# Recognition of Ribosomal Protein uL16 by a Nanobody

The nanobody in this study covered a face of large ribosomal subunit protein uL16 made up of a helix, a neighbouring strand and several loops. Charged side chains lay there alongside aliphatic and aromatic ones.

Target sequence: MMQPKRTKFRKAHKGRIHGVASSGATLAFGQFGLKAMEPERITARQIEAARRALTRHMKRAGRVWIRVFPDLPVSKKPAEVRMGSGKGSPELWVARVKPGRVMFEIDGVNQQIAREALTLAAAKLPIKTRFVARIAE

Starting nanobody: QVQLQESGGGLVQAGGSLRLSCAASGSISSIKSMGWYRQAPGKEREFVAAILPGVTLAYRDSVKGRFTISRDNAKNTVYLQMNSLKPEDTAVYYCAASRSIFPPKLAYWGQGTQVTVSS

Predicted starting complex, target first:
């Protein structure tokens, strides 16, 4: 007869990302970019790793834009993460992305270098991605 | 030990402009990134814009095209030019500085400057 409306942990764990990106789905700054093809919560560590991979491959040439930022704190189970070396409780910070969201943009390099740089950045992310270029290119 | 002093906040009508400044002083040699967060009453602090290493800029999508972040290295000062302001931009704006503003862990923070956008 009675069934639970929902389980708190399953709902909290899901934090599901529904729909497709309606904002930030096209290039706004650069000539090339990296687009998410799956919904996910991308961590601050993953975004920084991708940024480092981009800038290292581009040898500081050109420009880089980050279109997603990890300002959503999701750390509710700090016990195992408290054994770090820092003071205070570390928090996990994430950015929620929808399929179609442009995450990174670059310009100032040719398309071969851009594709290589964005491929290295994509390797740091937990989702399938797609290289995009402005239509006139 | 880094001190950050924000200035430039105030009351402005919708559609107006403000320029925030953040001067850094003290032991600033380790600072690689500087930027801005904001916090509206009853809301969580949210990222606005940053200058990161490797000629990297980051903007929250809701401010792109309206806000511009820049830096004067000679003055160790970061600016946020805010144009076409909207009531939803009303918040306390905080300057942040660290080796990396992603995550904002171990960041130095200013005291904040109030920006109020009236309709």
């Amino acid at each position: 007869m009675m069934q639970p409306k929902r389980t708190k942990f399953r709902k909290a764990h899901k934090g599901r990302i529904h729909g497709v990106a309606s904002s930030g789905a096209t290039l706004a700054f650069g000539q090339f970019g990296l687009k998410a093809m799956e919904p996910e919560r991308i961590t601050a560590r993953q975004i920084e790793a991708a940024r480092r991979a981009l800038t290292r491959h581009m040898k500081r040439a050109g420009r880089v834009w980050i279109r997603v930022f990890p300002d959503l704190p999701v750390s509710k189970k700090p016990a195992e993460v408290r054994m770090g070396s820092g003071k205070g409780s570390p928090e996990l910070w994430v950015a929620r992305v929808k399929p179609g969201r442009v995450m990174f943009e670059i310009d100032g390099v040719n398309q071969q270098i851009a594709r290589e740089a964005l491929t290295l950045a994509a390797a740091k992310l937990p989702i399938k991605t797609r290289f995009v270029a402005r239509i006139a290119e | 030990q880094v001190q950050l002093q924000e200035s430039g906040g105030g009351l402005v009508q919708a559609g107006g402009s403000l320029r925030l400044s953040c001067a850094a002083s003290g032991s600033i040699s380790s600072i690689k990134s500087m930027g801005w967060y904001r916090q509206a009453p009853g809301k969580e602090r949210e990222f606005v814009a940053a200058i990161l290493p490797g000629v990297t800029l980051a903007y929250r999508d809701s401010v792109k095209g309206r806000f511009t972040i820049s830096r004067d290295n000679a003055k160790n000062t970061v600016y946020l030019q805010m144009n076409s302001l909207k009531p939803e931009d009303t918040a306390v704006y905080y300057c942040a500085a660290s080796r990396s503003i992603f995550p904002p862990k171990l960041a130095y923070w200013g005291q904040g400057t109030q920006v109020t956008v009236s309709s």

Residues are numbered sequentially along each chain, with no antibody scheme applied. Nothing was measured in a laboratory: all structures and outcomes were computed.

At the start, the binder's CDR2 loop ran along target strand V64–I66 and reached R51 on the helix. CDR3 met target I66, F69, P70 and W93, while framework residue D61 formed salt bridges with target R67 and R101. A script chose the edits, and each mutant was made from the running best and compared with it.

## 1. P53W

With P53W present, the binder's predicted hold on the target loosened. In CDR2, P53 had made a backbone hydrogen bond to target R51. Tryptophan lay against that arginine without the bond, and the binder shifted, suggesting that the large ring disturbed the fit of the turn. The edit was dropped.

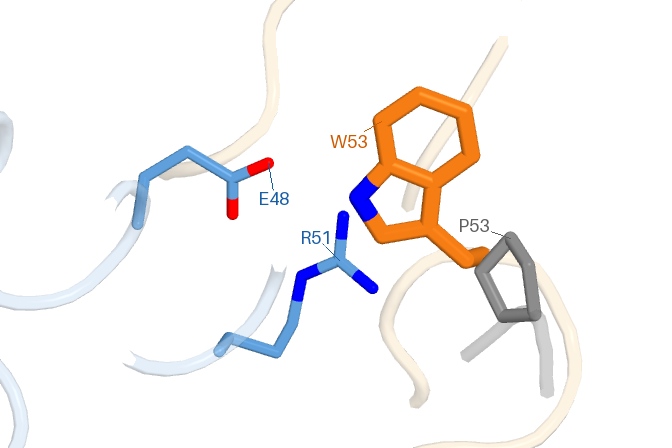
P53W beside target E48 and R51, with the old side chain gray, the new one orange and target residues blue. Throughout, dashed lines are the polar contacts of just the one model drawn; the text goes by what most predictions agree on, which may be fewer bonds.

## 2. L57P/R99E/P103L

The L57P/R99E/P103L mutant seemed, in the prediction, to bind far less strongly than the running best. Binder L57 had paired its backbone with target V64 and I66. In CDR3, P103 had touched target W93, and R99 had no regular partner. The mutant could not be placed reliably and was discarded. Proline lacks the amide hydrogen used in strand pairing, making L57P a plausible but unproven cause.

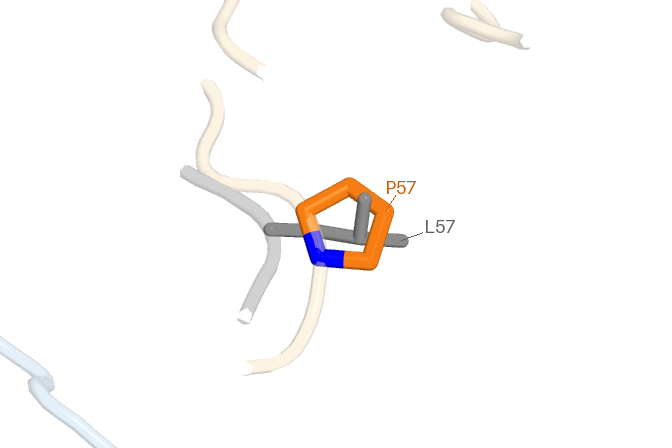
The L57P site, with the old binder superimposed on the new pose.

## 3. Y59I

Following Y59I, the complex was predicted to be less stable. Both side chains at this CDR2 position touched target F29, and I59 added a backbone hydrogen bond to target I66. However, the binder moved, and its P53 and T56 lost their hydrogen bond and packing, respectively, with target R51. Those losses may have outweighed the gain, and tyrosine stayed.

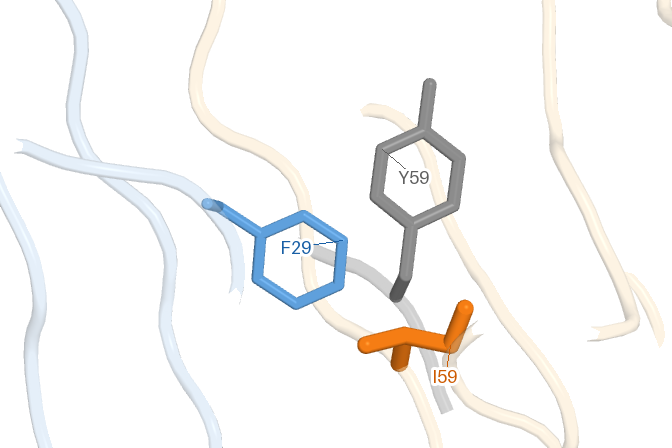
Y59I beside target F29.

## 4. L52D

Once L52D was in the sequence, the expected affinity was lower. The CDR2 leucine had rested against target R51. Despite its opposite charge, aspartate only grazed the arginine, and the hydrogen bond from binder P53 disappeared. This position probably suited packing against arginine better than pairing with its charge, and leucine was retained.

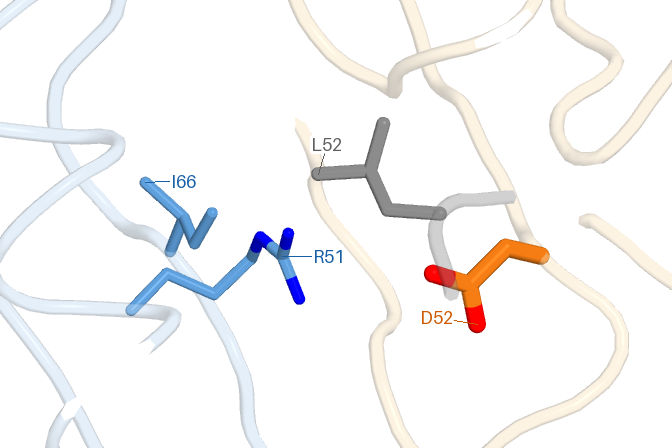
L52D with target R51 and I66.

## 5. F102W

F102W rendered the modelled binder less potent than the running best. In CDR3, F102 had contacted target I66, F69 and P70. Tryptophan reached A44 and I47 on the target helix and hydrogen-bonded to E48, but left F69. The binder also shifted, bringing its K105 near the like charge of target R45. The larger ring apparently gained contacts at the expense of overall fit, and it was not kept.

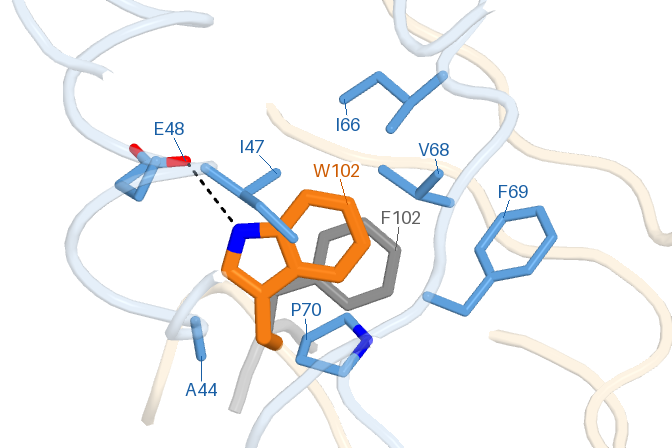
F102W among target A44, I47, E48, I66, V68, F69 and P70.

## 6. S33E

The S33E mutant was predicted to be a weaker binder than the running best. S33 in CDR1 had no consistent contact, and glutamate merely brushed target F69, while binder P53 lost its hydrogen bond to target R51. An unpaired charge beside a nonpolar ring may have been costly. Serine remained.

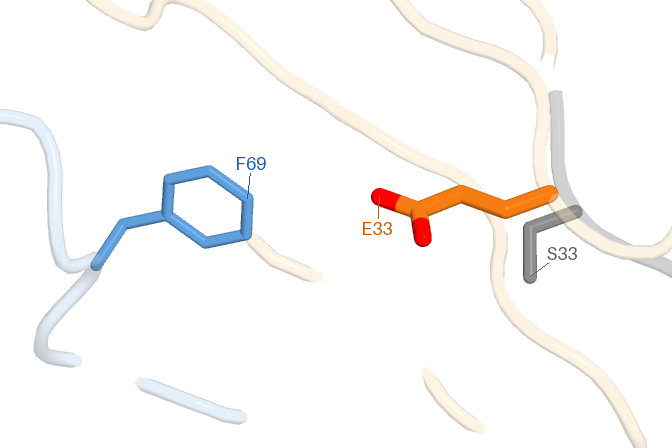
S33E with target F69.

## 7. P103Y

With P103Y present, the binder's computed hold stayed about the same. Tyrosine preserved this CDR3 position's contact with target W93 and extended to A44, while binder D61 lost a hydrogen bond to the backbone of target G24. The extra reach brought no net benefit, so the edit was set aside.

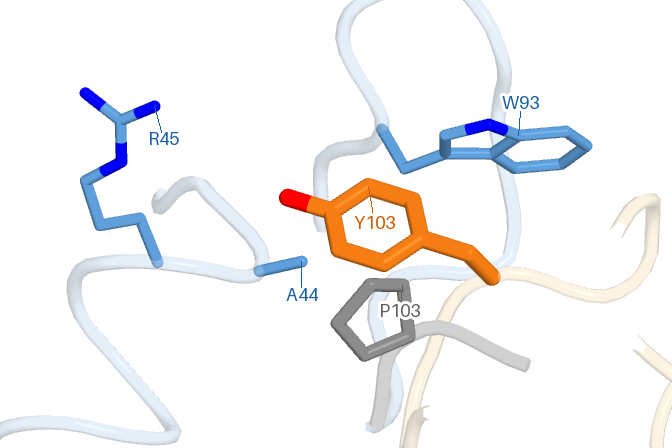
P103Y with target A44, R45 and W93.

## 8. F102K

The F102K mutant appeared, by computation, to bind far less strongly than the running best. The ring that had lain against target I66, F69 and P70 gave way to a flexible, charged chain, and no dependable binding arrangement emerged. Phenylalanine probably served as a hydrophobic anchor. The starting design remained the running best.

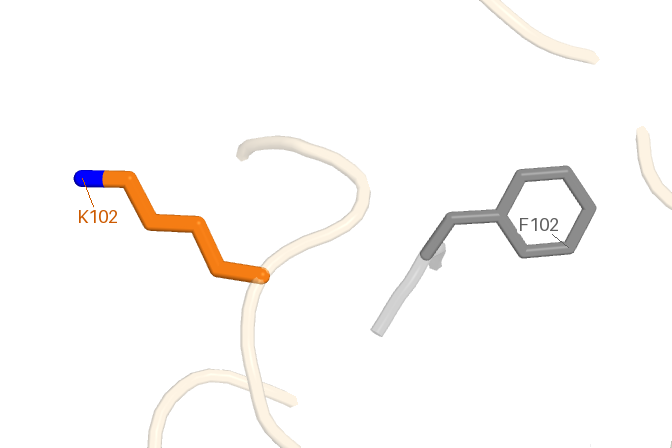
The F102K site, with the old binder overlaid on the new pose.

## 9. A58V

Following A58V, the modelled complex was more stable. Alanine in CDR2 had scarcely reached target I66, whereas valine packed against both I66 and F69. The pose adjusted, and binder D61 gave up its hydrogen bond to target G24. Valine likely filled spare hydrophobic space, and its branched shape also suits an extended backbone. This mutant became the running best.

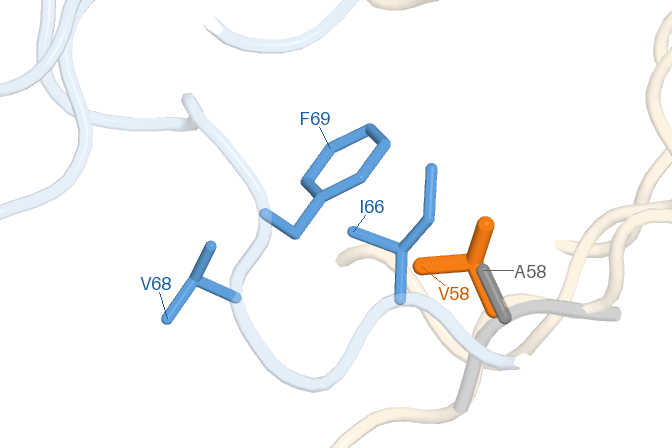
A58V with target I66, V68 and F69.

## 10. L57Y/I101Y/F102D

Once L57Y/I101Y/F102D was introduced, predicted affinity was lower. Y57 preserved the backbone pairing with the target strand. In CDR3, I101 had touched target E48, and tyrosine added I47, F69, P70 and a hydrogen bond to the V68 backbone. F102 had by now been packing against target A44, I47, F69 and P70, but aspartate only skimmed A44 and R45. Losing that ring was the likeliest cause, though the edits were not separated. None was kept.

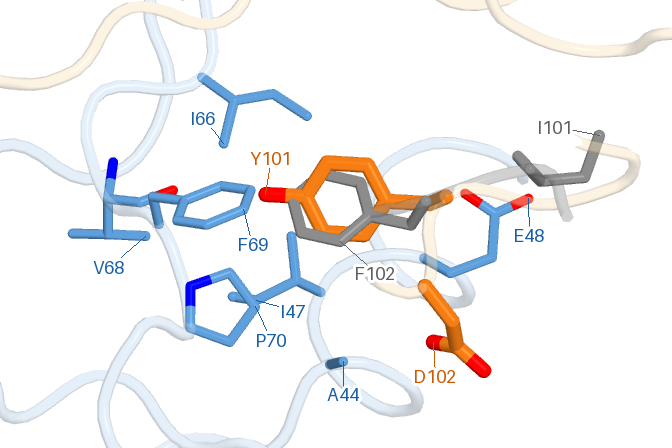
I101Y/F102D among target A44, I47, E48, I66, V68, F69 and P70.

## 11. G54D

G54D left the binder about equal to the running best in predicted potency. Glycine in CDR2 had made only glancing contact with target R60. Aspartate formed a salt bridge with target R51 and a hydrogen bond to T55, but binder T56, L57 and V58 lost packing against target V64, W65 and F69, respectively. Gains and losses may have cancelled, and the running best was unchanged.

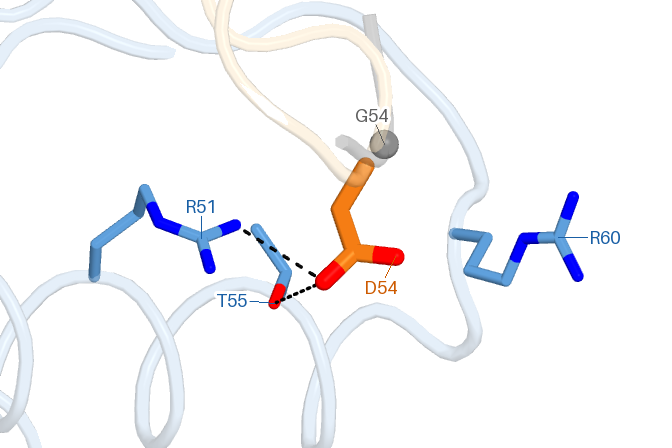
G54D with target R51, T55 and R60.

## 12. G54D/R99K/K105I

The G54D/R99K/K105I mutant was predicted to be a stronger binder than the running best. D54 again engaged target R51 and T55, and now also lay against R60, with the neighbouring CDR2 packing intact. In CDR3, position 99 still had no lasting contact, but I105 reached target W93, which lysine had not. Because G54D alone had been neutral, the gain presumably required at least one CDR3 edit, with the nonpolar contact of I105 the more evident candidate. All three edits were carried forward.

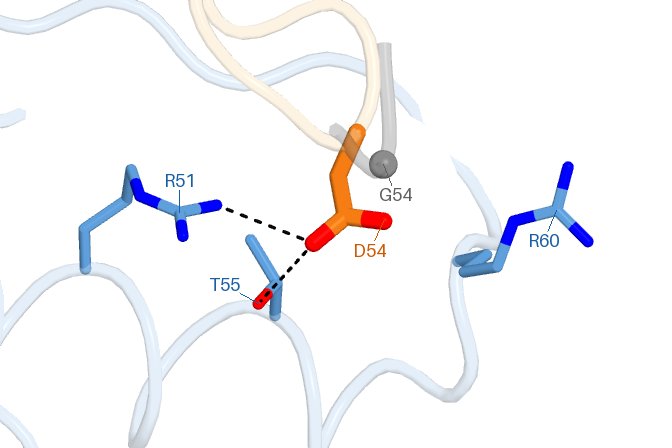
G54D in the triple mutant, with target R51, T55 and R60.

## 13. I105F

With I105F present, the predicted hold loosened greatly. Phenylalanine still touched target W93, but the binder was displaced. Its P53 lost the hydrogen bond to target R51, and its T56 came away from R51 and V64. Extra bulk in CDR3 thus seemed to unsettle CDR2, and isoleucine stayed.

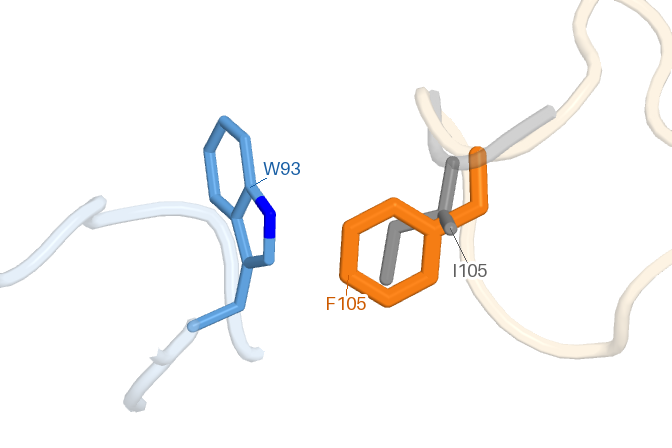
I105F beside target W93.

## 14. Y59I/I101H/P104I

The modelled Y59I/I101H/P104I mutant seemed to bind much less strongly than the running best. Position 59 kept target F29 but lost W65, H101 added a hydrogen bond to target E48, and I104 touched target F69 as well as W93. Meanwhile, binder I105 parted from W93, and F102 from target A44. Y59I had been unfavorable earlier, and removing a proline may have loosened CDR3, but neither could be assigned the whole loss. The mutant was discarded.

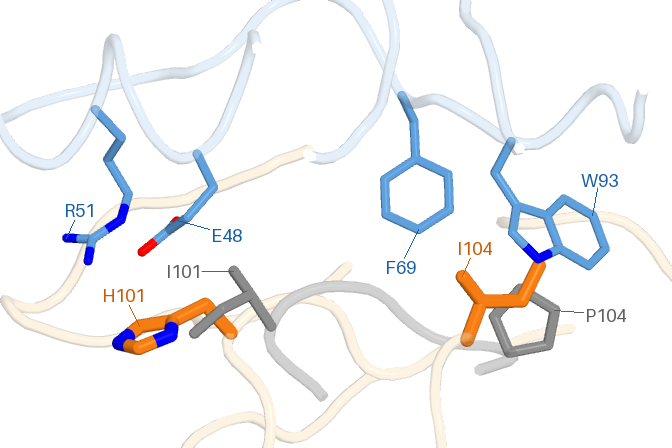
I101H/P104I with target E48, R51, F69 and W93.

## 15. I105P

Following I105P, the complex was computed to be about equally stable. Proline maintained the contact with target W93. Together with the phenylalanine result, this suggested that the site accepted compact nonpolar side chains of differing shape. The running best kept isoleucine.

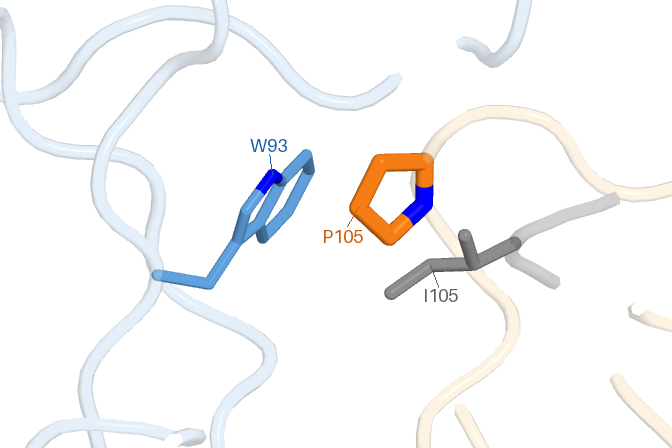
I105P beside target W93.

## 16. T56S/L57P/V58I

Once T56S/L57P/V58I was in place, expected affinity was far lower. This CDR2 segment had paired with the target strand and packed against R51, V64, W65, I66 and F69. The mutant had no trustworthy placement and was dropped. Both mutants containing L57P behaved this way, consistent with broken strand pairing, although that edit was never tested alone.

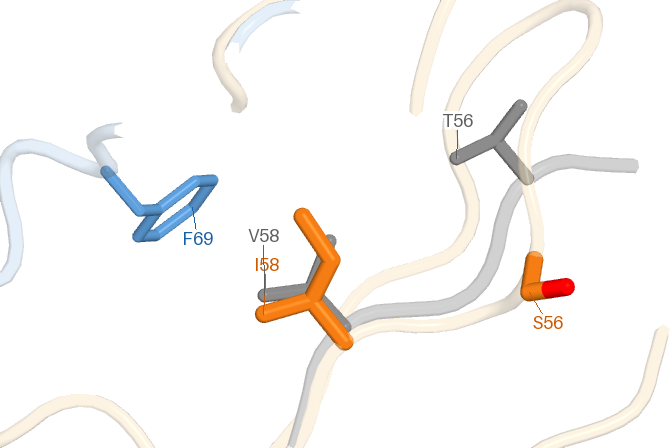
T56S/V58I with target F69, the old binder superimposed on the new pose.

## 17. T56V

T56V made the binder slightly more potent in the prediction. Valine touched the same target residues as threonine, R51, V64 and I66, so the contacts did not explain the gain. Exchanging a hydroxyl for a methyl group may have suited the largely nonpolar surroundings of this CDR2 position. The edit was kept.

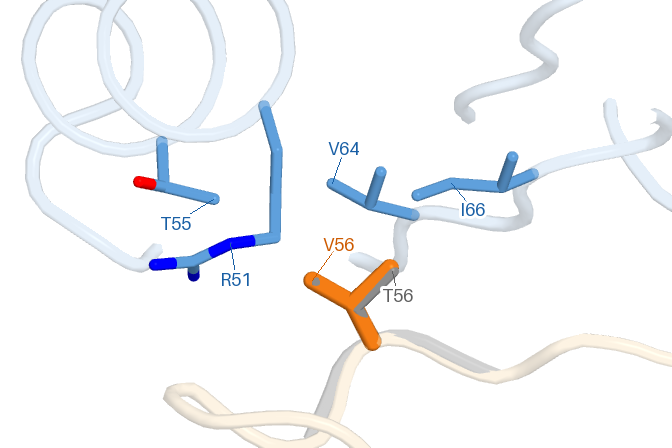
T56V with target R51, T55, V64 and I66.

## 18. P104E

The P104E mutant was a weaker predicted binder than the running best. Proline had by this stage contacted both F69 and W93 of the target, whereas glutamate retained only W93. A flexible, charged residue probably suited this aromatic patch less well than a rigid, nonpolar one. Proline was retained.

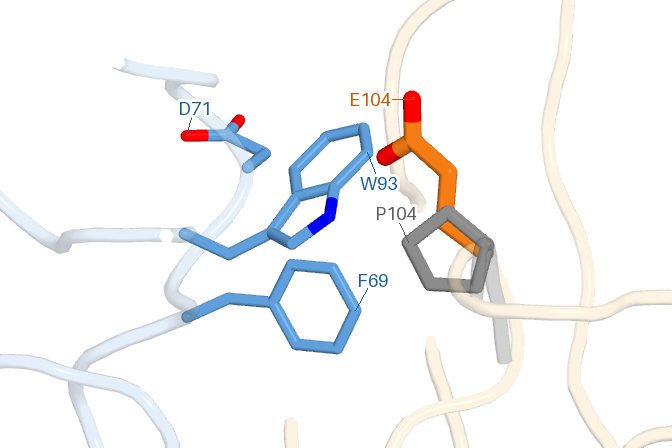
P104E with target F69, D71 and W93.

## The final design and the target's preferences

The best design overall was mutant 17, which carried G54D/T56V/A58V/R99K/K105I. It was predicted to bind far better than the starting nanobody, and its interface was modelled with confidence.

Final sequence: QVQLQESGGGLVQAGGSLRLSCAASGSISSIKSMGWYRQAPGKEREFVAAILPDVVLVYRDSVKGRFTISRDNAKNTVYLQMNSLKPEDTAVYYCAASKSIFPPILAYWGQGTQVTVSS

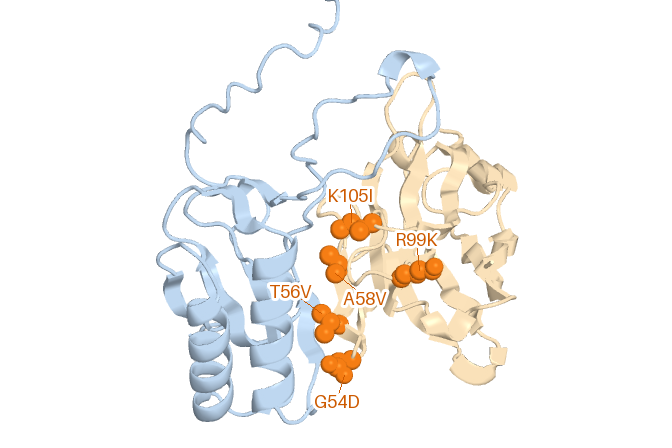
The whole final complex, with the target pale blue, the binder pale orange and side chains that differ from the start as orange spheres.

The predictions favored a CDR2 whose backbone paired with target V64 and I66 through L57, flanked by valines at 56 and 58 for nonpolar packing. Target R51 was held by binder L52, the P53 backbone and D54. That aspartate also engaged target T55 and R60, although it brought no gain when introduced alone. Binder Y59 covered target F29 and W65, and D61, which was never varied, paired with target R67 and R101.

In CDR3, the predictions favored phenylalanine at 102, against target A44, I47, F69 and P70. Beside target W93 they favored compact nonpolar residues: proline at 104, and isoleucine or proline at 105. Position 103 tolerated tyrosine.

The changes to avoid, on this evidence, were larger rings at binder positions 53, 102 and 105, acidic residues at 33, 52 and 104, lysine at 102 and isoleucine at 59. Combined edits also cast suspicion on aspartate at 102 and especially on proline at 57. New contacts tended to pay off only when the existing hold on the target's strand, R51 and aromatic patch survived.